# Side-chain variants of a minibinder against the thioesterase PaaI

The site on the bacterial hydroxyphenylacetyl-CoA thioesterase PaaI poses a mixed chemical problem. Its strands expose aliphatic and aromatic side chains among polar ones, and the adjoining loops are largely polar or positively charged. A binder must cover the nonpolar surface while compensating the polar groups that it strips of water.

Target sequence: MTPAEVFHRMYDNDPFSQWLGISLVSVGAGACTLKMQVRAEMLNGFGVAHGGITFSLADSAFAFACNSHGRHAVSIHCSVEHTAPVFENDVLTATATEDHLGNSVSNYAIRVTRHDGAVVALFRGVAFRKKNLWE

Starting binder sequence: SSPPEQMTEEERQAYVKDLGEMLAFLLEDIEETKNPPRLFVDTAQIAYDVIVELLYRYSGGQVKEKSLKAIARAKKLLAEHEKIVTAREKAQGQ

Predicted complex (target, then binder):
Amino acid sequence: MTPAEVFHRMYDNDPFSQWLGISLVSVGAGACTLKMQVRAEMLNGFGVAHGGITFSLADSAFAFACNSHGRHAVSIHCSVEHTAPVFENDVLTATATEDHLGNSVSNYAIRVTRHDGAVVALFRGVAFRKKNLWE
Amino acid sequence: SSPPEQMTEEERQAYVKDLGEMLAFLLEDIEETKNPPRLFVDTAQIAYDVIVELLYRYSGGQVKEKSLKAIARAKKLLAEHEKIVTAREKAQGQ
Repeated sequence: MTPAEVFHRMYDNDPFSQWLGISLVSVGAGACTLKMQVRAEMLNGFGVAHGGITFSLADSAFAFACNSHGRHAVSIHCSVEHTAPVFENDVLTATATEDHLGNSVSNYAIRVTRHDGAVVALFRGVAFRKKNLWE
Repeated sequence: SSPPEQMTEEERQAYVKDLGEMLAFLLEDIEETKNPPRLFVDTAQIAYDVIVELLYRYSGGQVKEKSLKAIARAKKLLAEHEKIVTAREKAQGQ
């Protein structure tokens, strides 16, 4: 399956990513760029986006990138640094970059940027690549 | 309402089997990687730590002999890989 075919197979069965309201900017082998707008229901009690929203967008980009090679890949470990505040109606872009692709393990960096270019989160993901193929 | 169901013995055994297969595949990857890049060593170590922790947790302390051998072998090889990468970095940093 191509990266785009894998993306659509995953996204169609992913009500969480659908709830985030993400749209696909691009997907390729080991790469994924997603976009979403922050909604009022995503805010915490201080009127800024819940940190889990930014994490979740990055995690979705990570999932699509690591599965894009056509083998099933599962998340083993993630970390996130929140580097700027996120507000209602901000448009966020998550860009996944493949730092390492092994036979069994892979490592990804995801940058989440706000529409004004500010980096709002840095995410690192480790995935285990199973032998099973998509389809 | 009913309480959430506990993991069945069948489900636990299937999960332990999957973890064992992941460990075996990870070990193969480590064995085949003779000149490891730093990112491989770091990534493989993270995967090893998670898989091994879950194997012990869900095996009830009764990890199968095959898995015990794979755990020990992968640990040794990862330590050897770390030495290789560390030595390379020291040489490059001078």

The 94-residue binder meets the site with two helices, helix 1 mainly at the loops and helix 2 on the strands. Each round mutates the current lead, initially the starting design, and is compared with it. All structures and effects come from computational modelling and scoring of the interface, not from experiment.

## Round 1: A47W

A47W, in helix 2, decreases predicted affinity and is dropped. Alanine only grazes target I76 and V105, whereas tryptophan spreads across the strands and hydrogen-bonds to the target A127 backbone. However, binder T43 loses target S106 and V126, and binder I51 loses target F128, suggesting that the bulky ring displaces its neighbours.

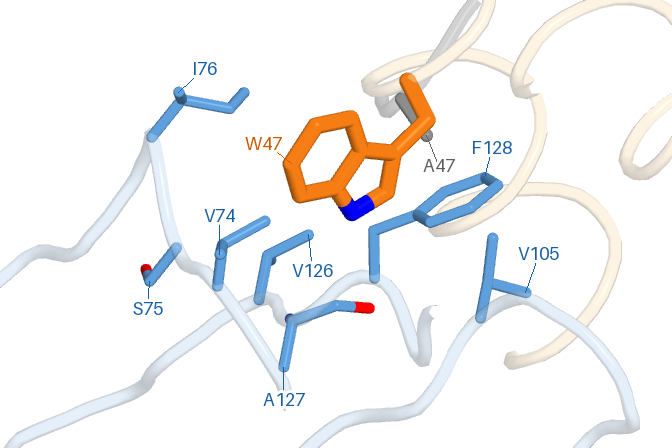
A47W, with the old side chain in gray, the new one in orange, and target residues including I76, V105, A127 and F128 in blue. Only one of the repeated predictions is pictured each time, with dashes for its possible hydrogen bonds; the discussion ignores those that don't recur across predictions.

## Round 2: M22I

M22I, in helix 1, is far inferior by the score and is not kept. Methionine lies against target F128, but the variant cannot be placed reliably on the target. A shorter, β-branched side chain may fit less well than flexible methionine.

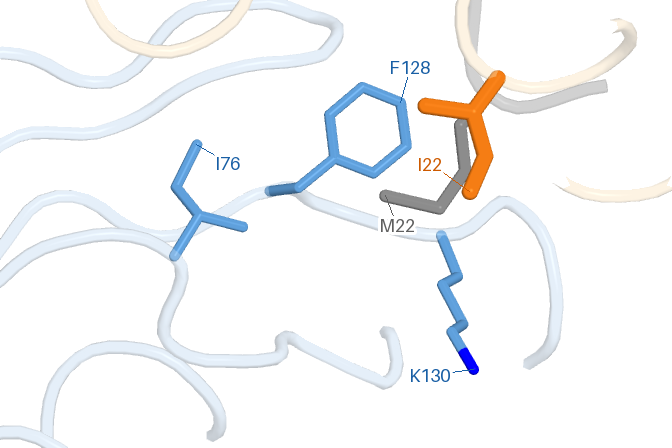
M22I with target I76, F128 and K130.

## Round 3: D29H

D29H, in helix 1, is predicted to be harmful and is set aside. Aspartate contacts target N103 and S104 and hydrogen-bonds to the S104 backbone and side chain. Histidine keeps these interactions, reaches G102 and bonds to the N103 backbone, while binder F25 loses target R71. Accommodating the ring may cost more than its added contacts return.

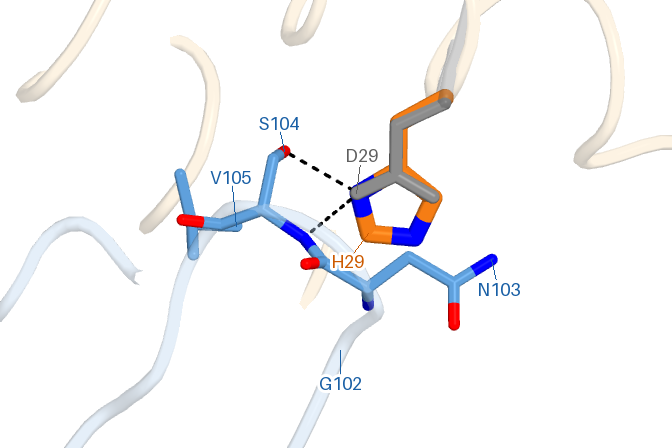
D29H beside target G102 to V105.

## Round 4: D29N

D29N leaves predicted affinity about the same, so the starting design remains the current lead. The amide reproduces the contacts of aspartate, and binder E28 gains a salt bridge with target K131. At this side-chain length, the negative charge appears dispensable.

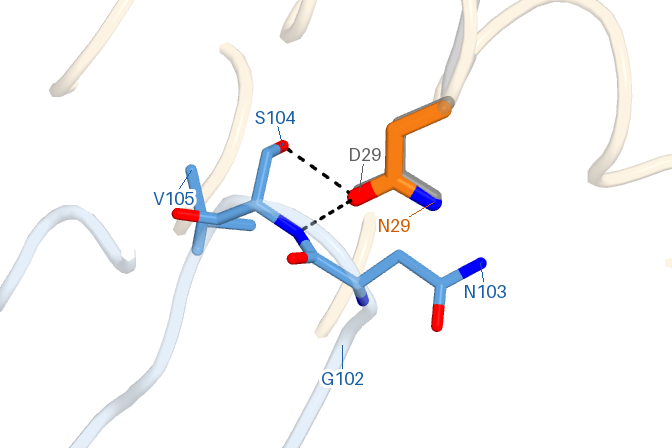
D29N with target G102, N103, S104 and V105.

## Round 5: D29E

With D29E, predicted affinity increases greatly, and the variant becomes the current lead. Glutamate rests against target G102 and N103, keeps the bond to the S104 side chain, and hydrogen-bonds to the backbone of N103 and V105 as well as S104. Its extra methylene probably brings the carboxylate within reach of the loop's backbone NH groups, which are natural partners for an anion.

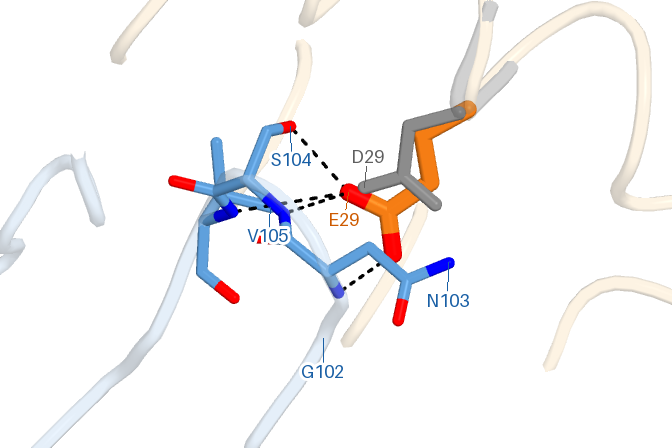
D29E at the target segment from G102 to V105.

## Round 6: F25S and F40L

F25S in helix 1 and F40L in helix 2 are together predicted to be very harmful, and both are dropped. Serine retains target F128 and bonds through its backbone to S104, but gives up the ring's contacts with N103 and K131. Leucine keeps target H100 but loses V105, and binder T43 loses target S106. Reduced burial is a likely cause, though the share of each mutation is unknown.

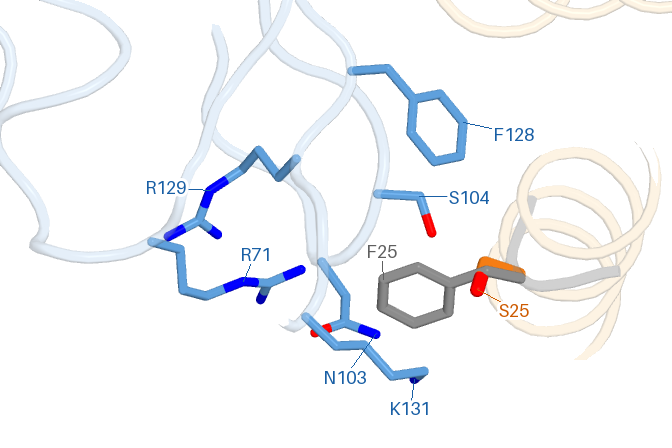
F25S among target R71, N103, S104, F128 and K131.

## Round 7: S2P and L39I

The pair S2P and L39I is superior by the score, and both enter the current lead. Position 2, in a binder loop, has no stable target contact as either residue. In helix 2, isoleucine keeps leucine's contacts with target D99 and H100 and adds N107. This could explain the gain, but proline may also stiffen its loop, and neither mutation is tested alone.

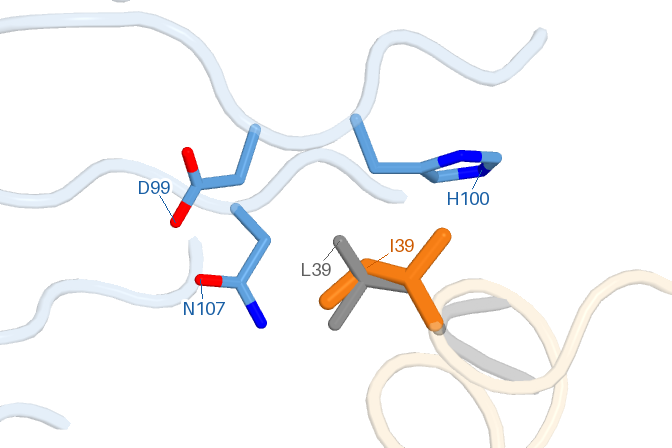
L39I with target D99, H100 and N107.

## Round 8: F25Y and I51H

Combining F25Y with I51H decreases predicted affinity sharply, and neither is retained. In the current lead, F25 touches target N103, S104, F128 and K131, and I51 in helix 2 also meets F128. Both mutations add polarity around this aromatic residue, but the variant yields no dependable model of the complex to show what is disrupted.

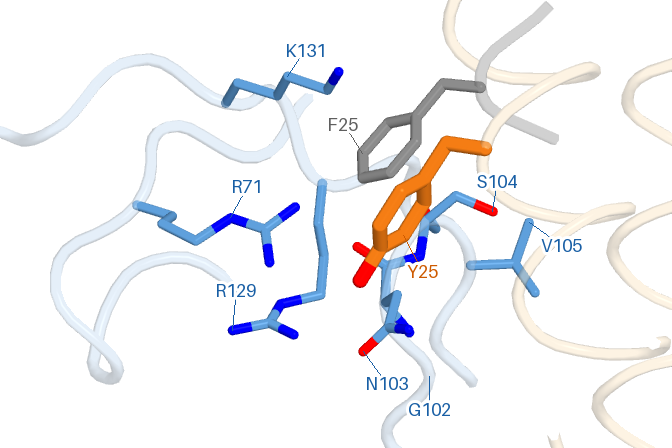
F25Y, overlaid on the current lead's pose, with target residues including R71, N103, S104 and K131.

## Round 9: T43Y

T43Y, in helix 2, is far inferior by the score and is discarded. Threonine sits against target V105, S106, N107 and V126 and hydrogen-bonds to N107. The variant's binding mode is unresolved, but tyrosine is plausibly too large for such a closely surrounded position.

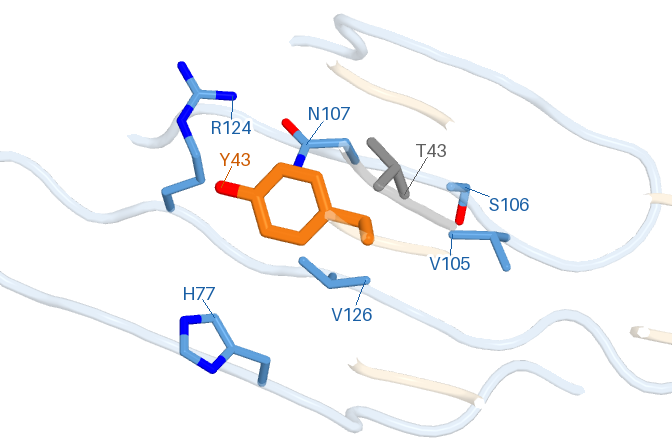
T43Y among target H77, V105, S106, N107, R124 and V126.

## Round 10: D18M and E29A

Predicted affinity decreases greatly with D18M and E29A, both in helix 1, so the current lead stands. Methionine cannot form the salt bridge from binder D18 to target K130, and alanine cannot make glutamate's hydrogen bonds to the target loop. No reliable complex emerges, and either loss or both could be responsible.

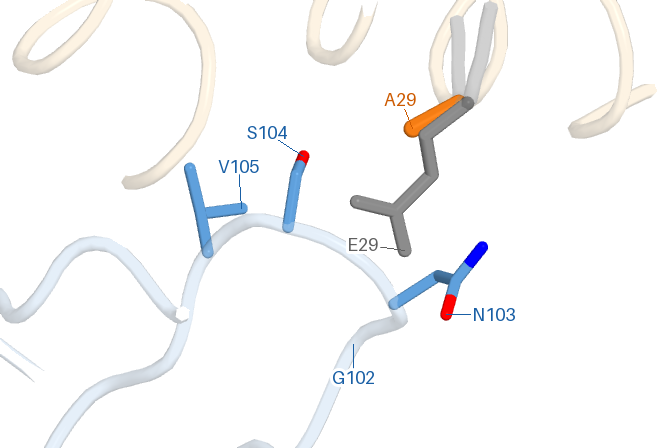
E29A beside target G102 to V105.

## Round 11: E29D and V50T

E29D with V50T is predicted to be harmful and is not carried forward. Aspartate still bonds to target S104 but loses G102 and the backbone bonds to N103 and V105. In helix 2, threonine contacts target I76 as the similarly shaped valine does. The contact changes lie at position 29, although this round cannot separate the two effects.

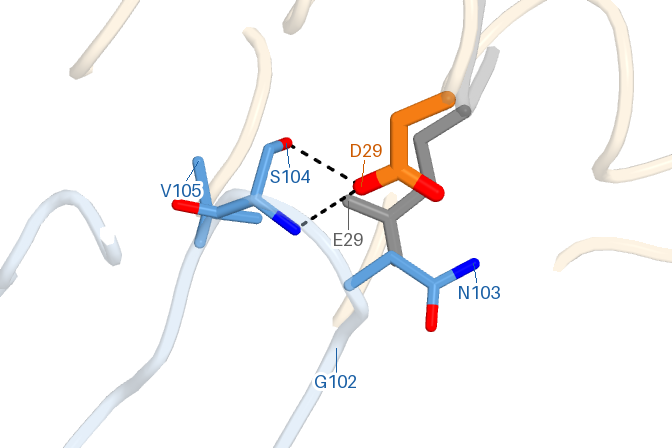
E29D with target G102, N103, S104 and V105.

## Round 12: E29T and A44L

The variant carrying E29T and A44L is far inferior by the score and is dropped. Threonine keeps only a hydrogen bond to target S104. In helix 2, leucine presses against target V105, which alanine only skims. Binder P37 and F40 gain target H100 and G102, respectively, while binder T43 and V50 lose target V126 and I76. Lost loop bonds and a shift of helix 2 may both contribute.

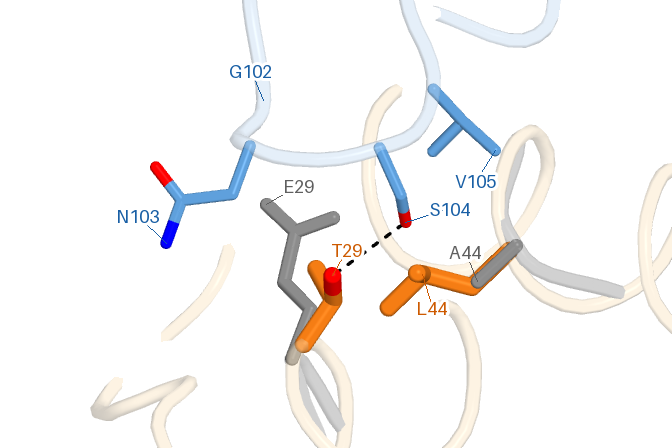
E29T and A44L near target G102 to V105.

## Round 13: E29D

E29D alone decreases predicted affinity, and glutamate stays. The shorter side chain again loses target G102 and the N103 and V105 backbone bonds. Since charge is unchanged, reach is the likely cause, and this mutation could account for round 11 without any penalty from V50T.

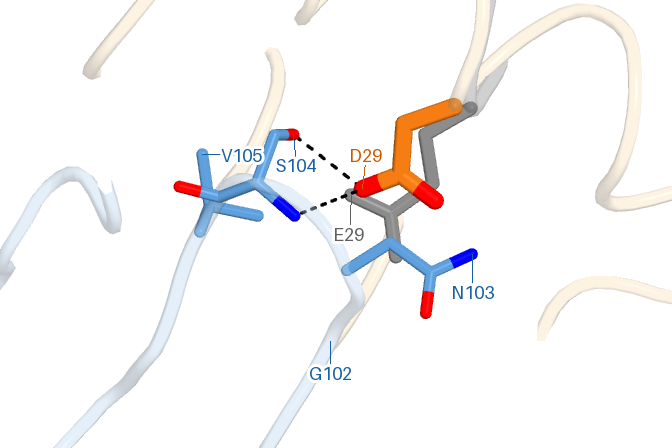
E29D at the target segment from G102 to V105.

## Round 14: L54R

L54R, in helix 2, is predicted to be helpful and joins the current lead. Leucine makes no lasting target contact, and arginine only brushes target I76. The contacts do not explain the gain.

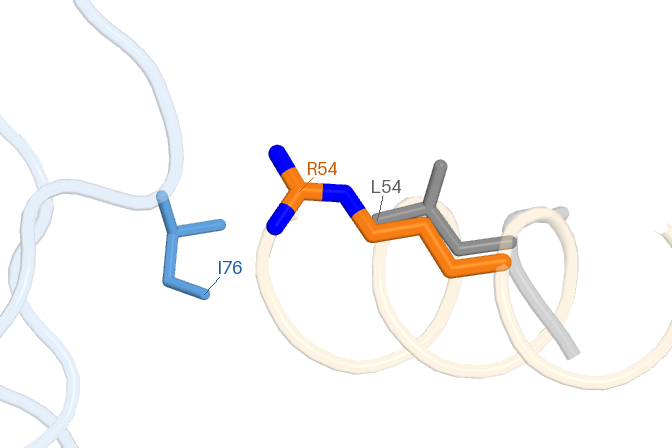
L54R with target I76.

## Round 15: F25Y

F25Y alone is predicted to be harmless but offers no clear gain, so phenylalanine stays. Tyrosine preserves the ring's contacts and adds hydrogen bonds to target R71 and the N103 backbone, which may merely repay the cost of desolvating its hydroxyl. This points to I51H, alone or in combination, as the likely problem in round 8, although the current lead has since acquired L54R.

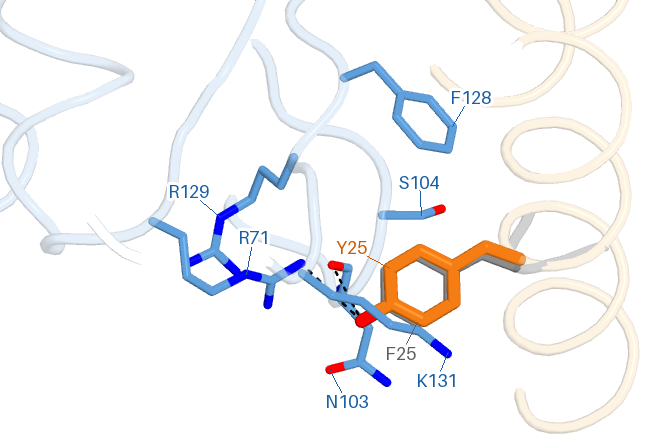
F25Y among target R71, N103, S104, F128 and K131.

## Round 16: M22I

On the current lead, M22I is inferior by the score and is rejected. Methionine here contacts target F128 and K130, while isoleucine reaches only F128. Binder E29 gains contact with target S104, but binder D18 loses its salt bridge to K130 and binder I51 loses F128. Together with round 2, this suggests that the unbranched chain fits better and supports neighbouring interactions.

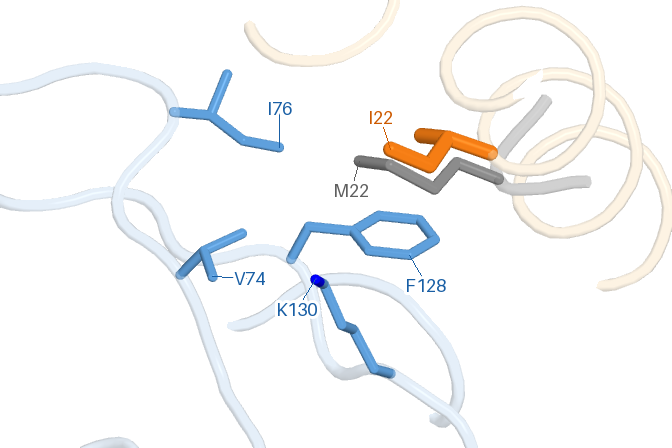
M22I with target V74, I76, F128 and K130.

## The final design: S2P, D29E, L39I and L54R

The highest-ranked variant is that of round 14. It is far superior to the starting design by the score, and its interface is predicted with confidence.

Final binder sequence: SPPPEQMTEEERQAYVKDLGEMLAFLLEEIEETKNPPRIFVDTAQIAYDVIVERLYRYSGGQVKEKSLKAIARAKKLLAEHEKIVTAREKAQGQ

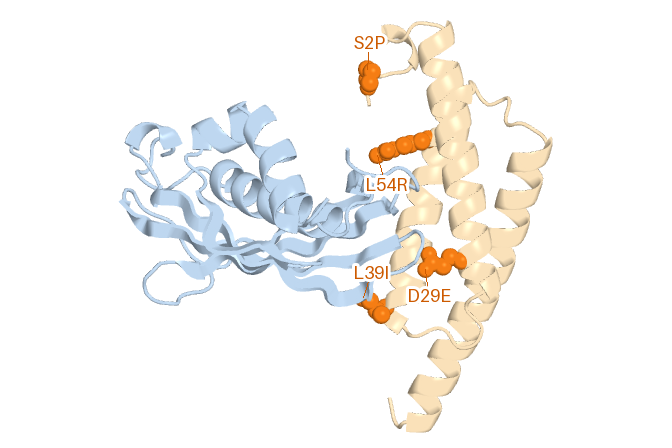
The whole final complex, with the target in pale blue, the binder in pale orange, and the side chains that differ from the start as orange spheres.

## What the predictions favor at this site

On binder helix 1, the clearest preference is for glutamate at position 29, whose carboxylate reaches the target backbone from N103 to V105. Aspartate, asparagine and histidine all rank below it. Position 25 suits an aromatic ring, either phenylalanine or tyrosine, and position 22 favors methionine against target F128. Binder D18 supplies a salt bridge to target K130, although its contribution is not isolated.

On helix 2, the favored design places small, hydrogen-bonding T43 against target N107 and surrounds it with nonpolar side chains. Binder I39 and F40 meet target H100, I46 meets H77 and V126, V50 meets I76, and I51 meets F128. Isoleucine at 39 is supported only together with proline at 2, and arginine at 54 is favored for reasons the contacts do not reveal.

The predictions argue against large aromatics at binder positions 43 and 47 and against isoleucine at 22. With less certainty, because the evidence comes from paired mutations, they also disfavor shrinking F25 and F40, placing histidine at 51, and cutting E29 back to alanine or threonine. Added contacts are a poor guide when neighbouring residues lose theirs.